The binder covered a mostly helical surface on an IDEAL domain-containing protein from Cohnella, where nonpolar side chains lay among acidic and basic ones. The binder was a nanobody (VHH) of 121 residues, and all three of its binding loops, CDR1 to CDR3, reached this surface.

Target sequence: MNRYEKRIDGLRAVEVLCYSVCLHLLIEEQRANLAAKAALIDLYADERFWELEGRDRECRVRQLAVSRSIQAMQNR

Starting nanobody: QVQLVETGGGLVQPGGSLRLSCTASGFSFSFYDMNWVRQAPGKGLEWLSSIGVVFGFITYADSVKGRFTISRDNAKNTLYLQMNSLQPDDTAVYFCARGVLLATIGGFDYWGQGTQVTVSS

In silico complex, binder last:
Amino acid sequence: MNRYEKRIDGLRAVEVLCYSVCLHLLIEEQRANLAAKAALIDLYADERFWELEGRDRECRVRQLAVSRSIQAMQNR
Amino acid sequence: QVQLVETGGGLVQPGGSLRLSCTASGFSFSFYDMNWVRQAPGKGLEWLSSIGVVFGFITYADSVKGRFTISRDNAKNTLYLQMNSLQPDDTAVYFCARGVLLATIGGFDYWGQGTQVTVSS
């Protein structure tokens, strides 16, 4: 499994958490999907995320999901 | 050996429906975004739809929204395109293409040979 595939596997492990945060903040599924998508792309590129484990990794996921949800609320 | 093989094309009347399939081999299908692209006679490539590797990430070109539905079955290594309400200007060769993370990181690196769809009365 190459580096890309390993990272996709890592993002799958957190996609429900990411989407759930976005859905809680945005309520509407289409908006939550777009925000969660943006957050997962951010996480892929975030070298800090890949160095984290357990609770710290989950905290980073929530931070980026909240950030993208706030941007969606502001229409940015 | 990455291979993508489209099937399901053919001749259909206006207003009709077709379901295209793209069978993948030689790579871990479930880790890659998949896409449908078409090329009408004498025209360039037109992206139609993407389906991502993460939950709920599907996009469509405006020209096909509401008429076409992309889906995938990772257990069968197969990508689908359900095409409804077909019109003559949907006549094209239809390709499946492999992407990376919603095509935002690397574009399309492998393509099938295409399947012909012809819509005529």
């Amino acid at each position: 499994m190459n580096r890309y595939e390993k990272r996709i596997d890592g993002l799958r492990a957190v996609e429900v958490l990411c989407y759930s945060v976005c859905l809680h903040l945005l309520i509407e599924e289409q908006r939550a999907n777009l925000a969660a998508k943006a957050a997962l792309i951010d996480l892929y590129a975030d070298e800090r995320f890949w160095e984290l484990e357990g609770r710290d990794r989950e905290c980073r996921v929530r931070q980026l999901a909240v950030s993208r949800s706030i941007q969606a609320m502001q229409n940015r | 050996q990455v291979q993508l093989v489209e099937t399901g094309g053919g001749l259909v009347q206006p207003g009709g429906s077709l379901r295209l399939s793209c069978t993948a081999s030689g790579f871990s299908f479930s880790f890659y975004d998949m896409n449908w692209v078409r090329q009408a006679p004498g025209k360039g490539l037109e992206w139609l739809s993407s389906i991502g590797v993460v939950f709920g990430f599907i996009t469509y070109a405006d020209s096909v929204k509401g008429r076409f539905t992309i889906s995938r079955d990772n257990a069968k290594n197969t990508l689908y395109l359900q095409m409804n309400s077909l019109q003559p200007d949907d006549t094209a060769v239809y390709f499946c293409a492999r992407g990376v993370l919603l095509a935002t990181i690397g574009g399309f690196d492998y393509w099938g040979q295409g399947t012909q769809v012809t819509v005529s009365s």

Residues are numbered sequentially along each chain, not by an antibody scheme. Every structure, and every gain, loss or lack of change in binding, was estimated by computation rather than measured.

The first candidate carried S30Q and Y32S in CDR1. The backbone of S30 had hydrogen-bonded to target R12, while Y32 had hydrogen-bonded to target N2 and E5 and rested against Y4 and E5. The candidate was a far poorer predicted binder than the starting design. It could not be placed reliably on the target. Serine was probably too short to replace the tyrosine's contacts, although either mutation could have contributed.

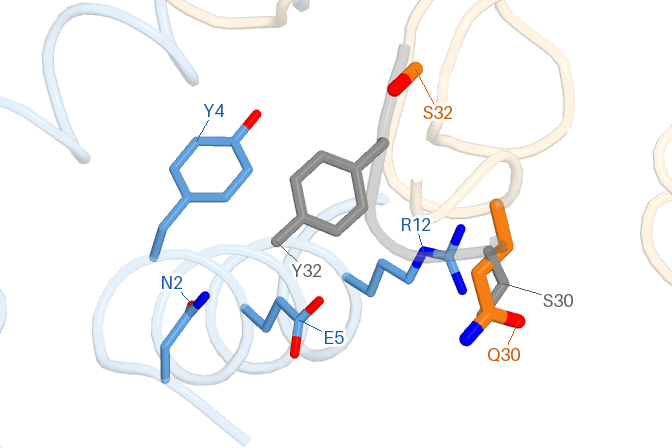
Y32S and S30Q beside target N2, Y4, E5 and R12, with old side chains gray, new ones orange and target residues blue. Each close-up shows one of several predicted models, with close polar atoms joined by dashes; some don't hold up in repeat predictions, and the text doesn't count them.

The next candidate paired L102I with I105P in CDR3. L102 had lain against target I41, and I105 had made no consistent contact. Predicted binding was essentially unchanged, so the starting design was retained. I102 only grazed target I41 and Y44, and P105 found no steady partner. Binder L101 gained contacts with target Y4 and I8, which may have offset the looser fit next door.

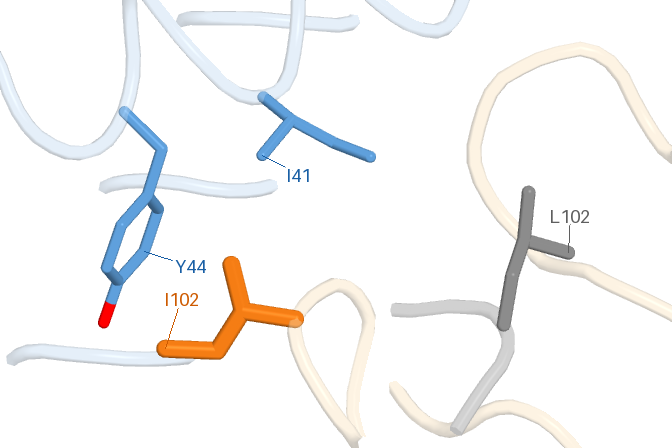
L102I near target I41 and Y44, with the old binder superimposed on the new pose.

Y32I and V100D replaced two residues that had touched target Y4, the tyrosine also supplying hydrogen bonds to N2 and E5. Together they were predicted to impair binding. No dependable pose emerged, but isoleucine lacks a hydrogen-bonding side chain, and aspartate may have been a poor partner for the target's aromatic ring.

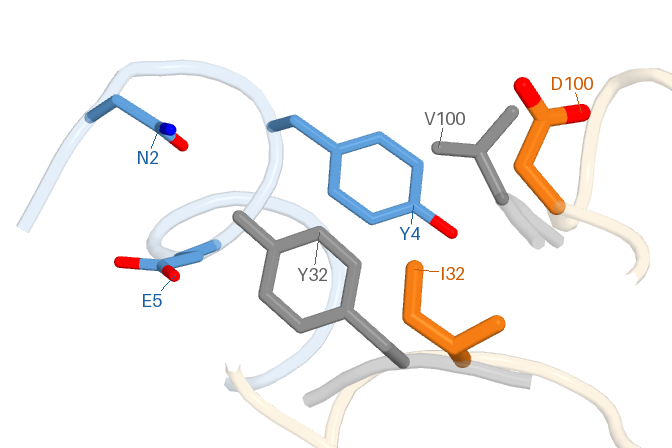
Y32I and V100D with target N2, Y4 and E5.

Y32F removed only the hydroxyl of that hydrogen-bonding tyrosine. It came with V53G in CDR2, where valine had contacted target I8 and made a backbone hydrogen bond to R12. The result was a much poorer predicted binder, and the starting design again remained the best so far. The pose was uncertain. Loss of the hydroxyl, loss of packing against I8 and the flexibility of glycine were all plausible causes.

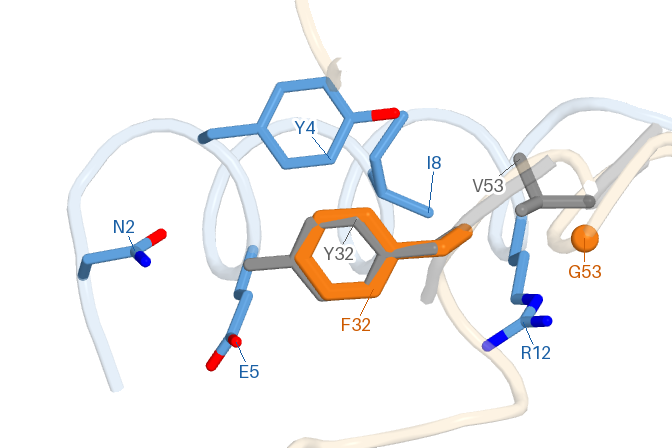
Y32F and V53G superimposed on the earlier pose, with target N2, Y4, E5, I8 and R12.

F55L changed a CDR2 residue that had leaned on target E15 and hydrogen-bonded to it through the backbone. This mutation was predicted to improve binding greatly, giving a new best design so far. L55 kept both interactions and also reached target A36, K37 and L40, while binder L101 traded target I41 for Y4 and I8. The smaller, branched side chain apparently fitted a recess that the flat ring could not enter.

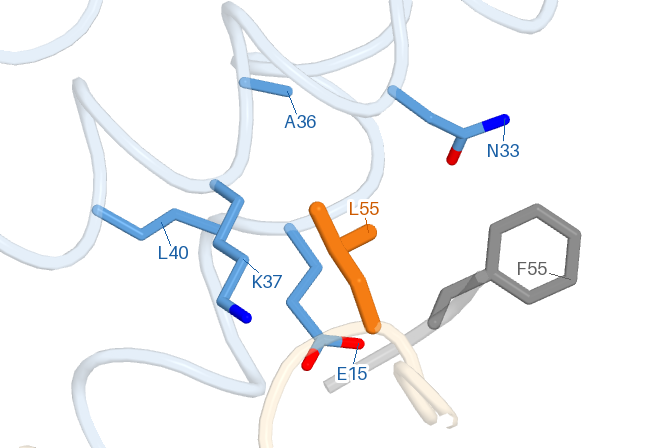
F55L among target E15, N33, A36, K37 and L40.

On that background, S28Y replaced a CDR1 serine that had only brushed target E5, and L55Y replaced the leucine lying among target E15, A36, K37 and L40. The pair was predicted to impair binding severely and was dropped. The model gave no trustworthy pose. A ring at position 55 may again have fitted badly, though the effect of S28Y could not be separated.

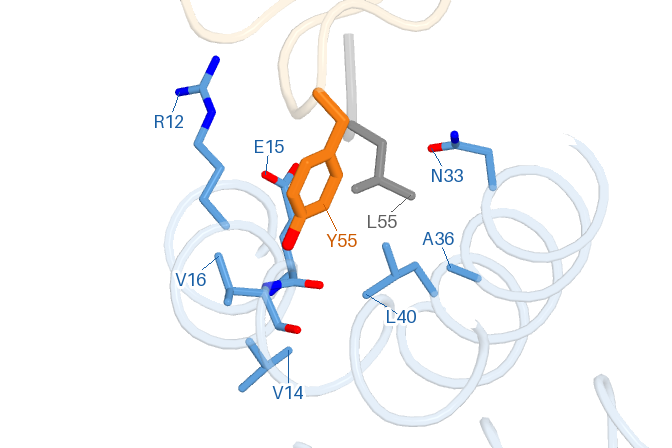
L55Y superimposed on the earlier pose, with target residues including E15, N33, A36 and L40.

Another candidate combined F31Y with V54L. In the best design so far, F31 of CDR1 had touched target M1, E5, I8 and D9, and V54 of CDR2 had touched L11 and L40. This was a better predicted binder, and both mutations were kept. Y31 preserved the ring's contacts and added a hydrogen bond to target D9, L54 extended to target R12 and E15, and binder F57 picked up target L34. The added polar bond, the fuller packing or both could have accounted for the gain.

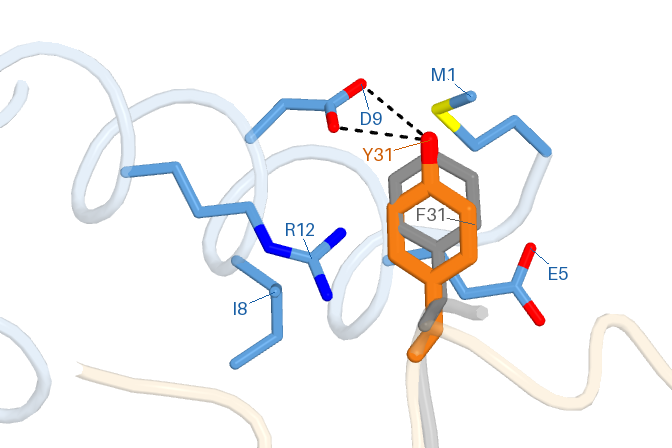
F31Y with target M1, E5, I8, D9 and R12.

V100L enlarged the CDR3 valine that had rested on target Y4. It had little effect on predicted binding, and valine stayed. Leucine likewise touched only Y4, which suggested that the extra carbon had nothing more to reach.

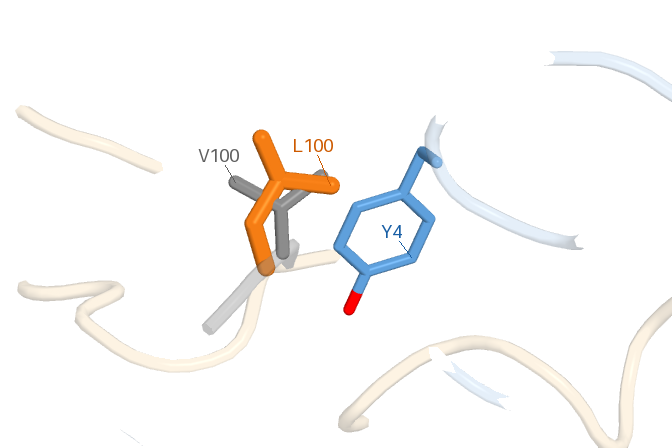
V100L beside target Y4.

Y31R and V100K introduced positive charges in place of the tyrosine bonded to target D9 and the valine against target Y4. They were predicted to improve binding and were carried forward. R31 still lay along target M1, E5, I8 and D9, now forming a salt bridge with D9 and a backbone hydrogen bond to Y4. K100 maintained the contact with Y4. Arginine seemed well suited to this acidic patch, offering a long stem for packing and a charged tip, but its contribution was not isolated.

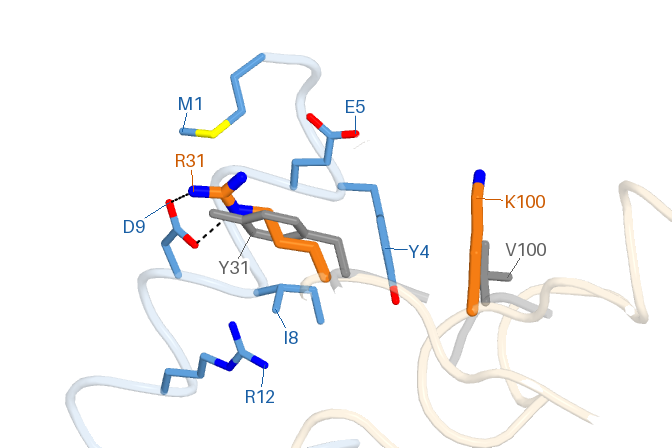
Y31R and V100K with target M1, Y4, E5, I8, D9 and R12.

The same positions then received R31F and K100H, replacing the salt-bridge partner of target D9 and the lysine on target Y4. This candidate was a poorer predicted binder than the best design so far. F31 covered the same target residues plus R12, H100 stayed on Y4, and binder L101 gained target I8. The additional packing probably did not make up for the arginine's lost polar bonds.

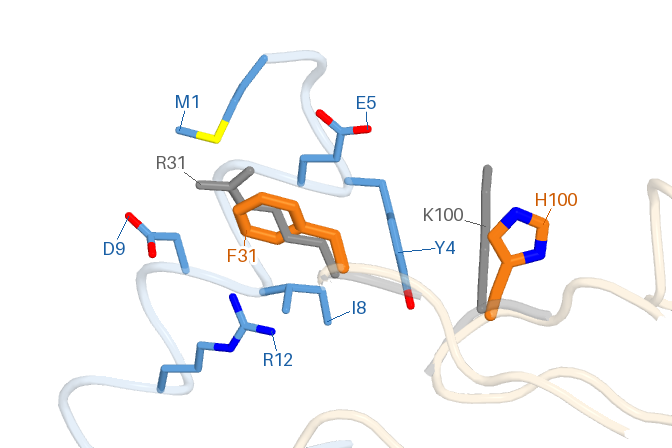
R31F and K100H with target M1, Y4, E5, I8, D9 and R12.

Y32F was next combined with F57Y. Y32 had hydrogen-bonded to target N2 and E5, and F57 of CDR2 had sat against target L34 and K37. A large impairment of binding was predicted, and neither mutation was kept. F32 retained only its contact with target Y4, Y57 scarcely reached K37, and binder R31 lost target M1. Like the earlier substitutions of Y32, this pointed to a role for its hydroxyl, although the weakened packing at position 57 could also have mattered.

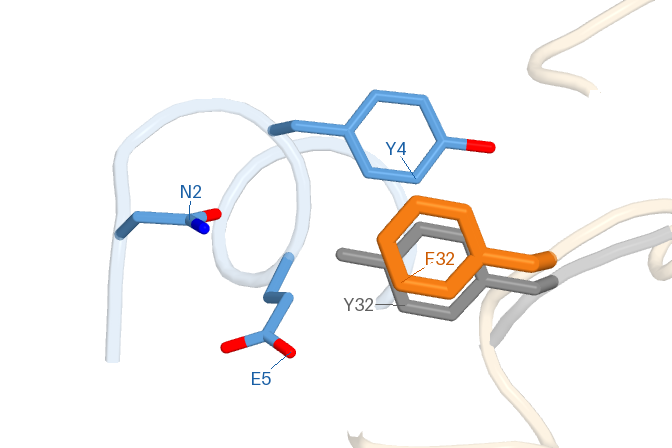
Y32F beside target N2, Y4 and E5.

L102D put an acid in place of a leucine that by then contacted target K37 and I41. The candidate was a better predicted binder and became the best design so far. D102 touched only I41, so the contacts did not explain the gain. Longer-range attraction to the positive K37 was possible, but no salt bridge appeared.

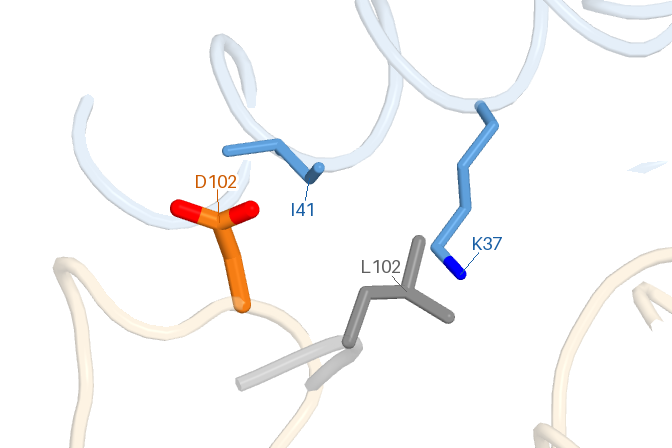
L102D near target K37 and I41.

S30Q and L101F altered two residues whose backbones had hydrogen-bonded to the target, at R12 and Y4 respectively. L101 had also lain against target K37 and I41. The mutations were predicted to impair binding and were set aside. Both backbone bonds survived, and F101 added target Y4, I8, L11 and L40 to its contacts. However, binder I105 lost the contacts it had by then formed with target Y4 and Y44, so the ring may have gained its place at a neighbor's expense.

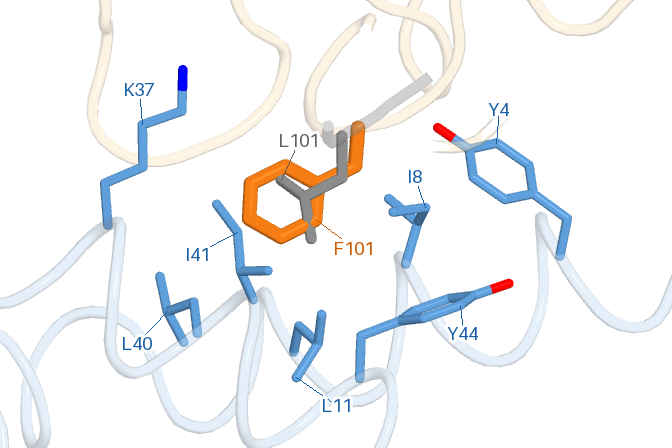
L101F among target Y4, I8, L11, K37, L40, I41 and Y44.

R31K and L55H exchanged the arginine paired with target D9 and the leucine packed against target E15, A36, K37 and L40. They produced a far poorer predicted binder than the best design so far. K31 kept the salt bridge but no longer packed against target I8 or D9. H55 kept the backbone bond to E15 but turned toward target Y19 and N33, hydrogen-bonding to the latter, and binder D33 formed a salt bridge with target K37. The new polar bonds apparently could not repay the packing lost at the two sites.

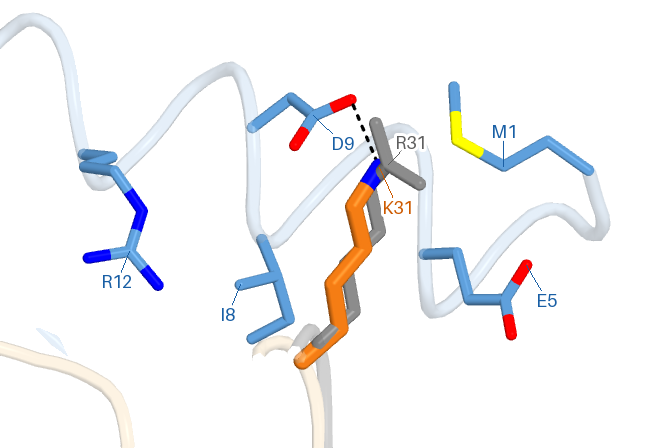
R31K with target M1, E5, I8, D9 and R12.

S30D and L101W replaced the serine bonded to target R12 and the leucine against target K37 and I41. This pair was predicted to impair binding greatly and was not retained. D30 added a salt bridge with R12, and W101 spread across target Y4, I8, L11, L40, I41 and Y44, while leaving K37. Binder I105 again lost target Y4. Crowding by the large ring was a possible cause, though the contacts alone did not account for so large a drop.

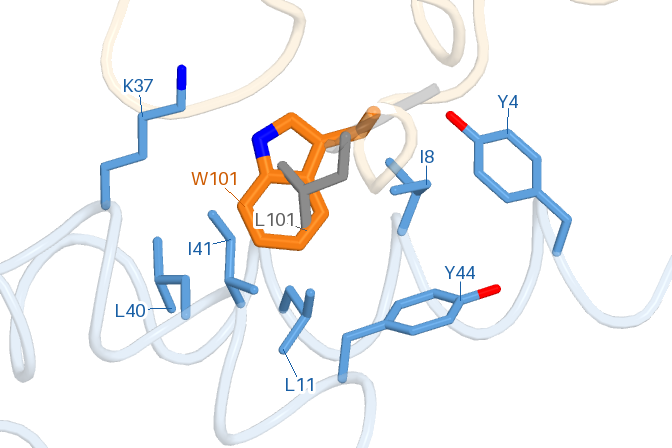
L101W among target Y4, I8, L11, K37, L40, I41 and Y44.

L54H placed a polar ring where leucine had contacted target L11, R12 and L40. This single mutation gave a much poorer predicted binder. H54 touched those residues along with I8 and E15, and hydrogen-bonded to the target backbone at I8 and R12. Meanwhile binder Y32 lost its bond to target N2, and binder L55 lost target A36 and K37. Accommodating histidine seemed to disturb the fit elsewhere.

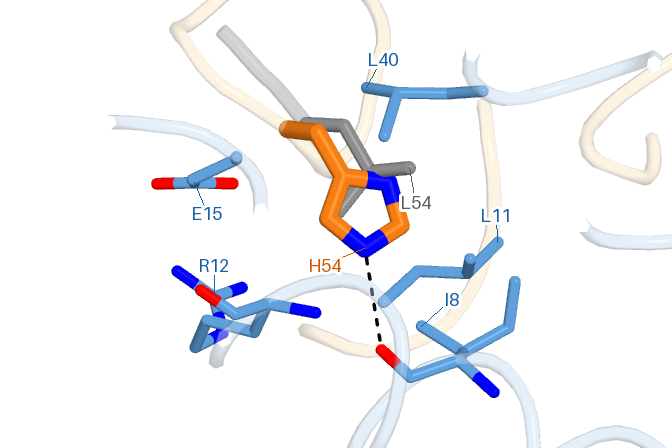
L54H with target I8, L11, R12, E15 and L40.

The best design overall was the candidate that introduced L102D. It differed from the start by F31R, V54L, F55L, V100K and L102D, and it was a far better predicted binder, with a confidently modelled interface.

Final nanobody: QVQLVETGGGLVQPGGSLRLSCTASGFSFSRYDMNWVRQAPGKGLEWLSSIGVLLGFITYADSVKGRFTISRDNAKNTLYLQMNSLQPDDTAVYFCARGKLDATIGGFDYWGQGTQVTVSS

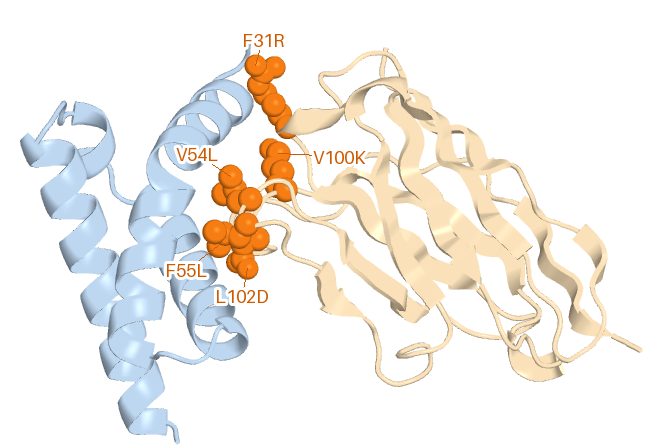
The whole final complex, with the target pale blue, the binder pale orange and side chains that differ from the start as orange spheres.

The predictions favored a binder that met the target's N-terminal end with polar groups on large side chains. Arginine at binder position 31 combined packing with a salt bridge to target D9, and tyrosine at 32 bonded to target N2 and E5, although neither position was mutated alone. In CDR2, they favored leucines at 54 and 55, against target L11, A36, K37 and L40, flanked by binder V53 and F57. In CDR3, they favored leucine at 101, with its backbone bond to target Y4, and aspartate at 102, while position 100 accepted valine, leucine or lysine.

The changes to avoid, by these predictions, were replacement of binder Y32, histidine at 54, and rings at 55 or 101, with the firmest evidence coming from the single mutations at 54 and 55. Extra contacts, even salt bridges, did not ensure better predicted binding when existing packing was lost along the way.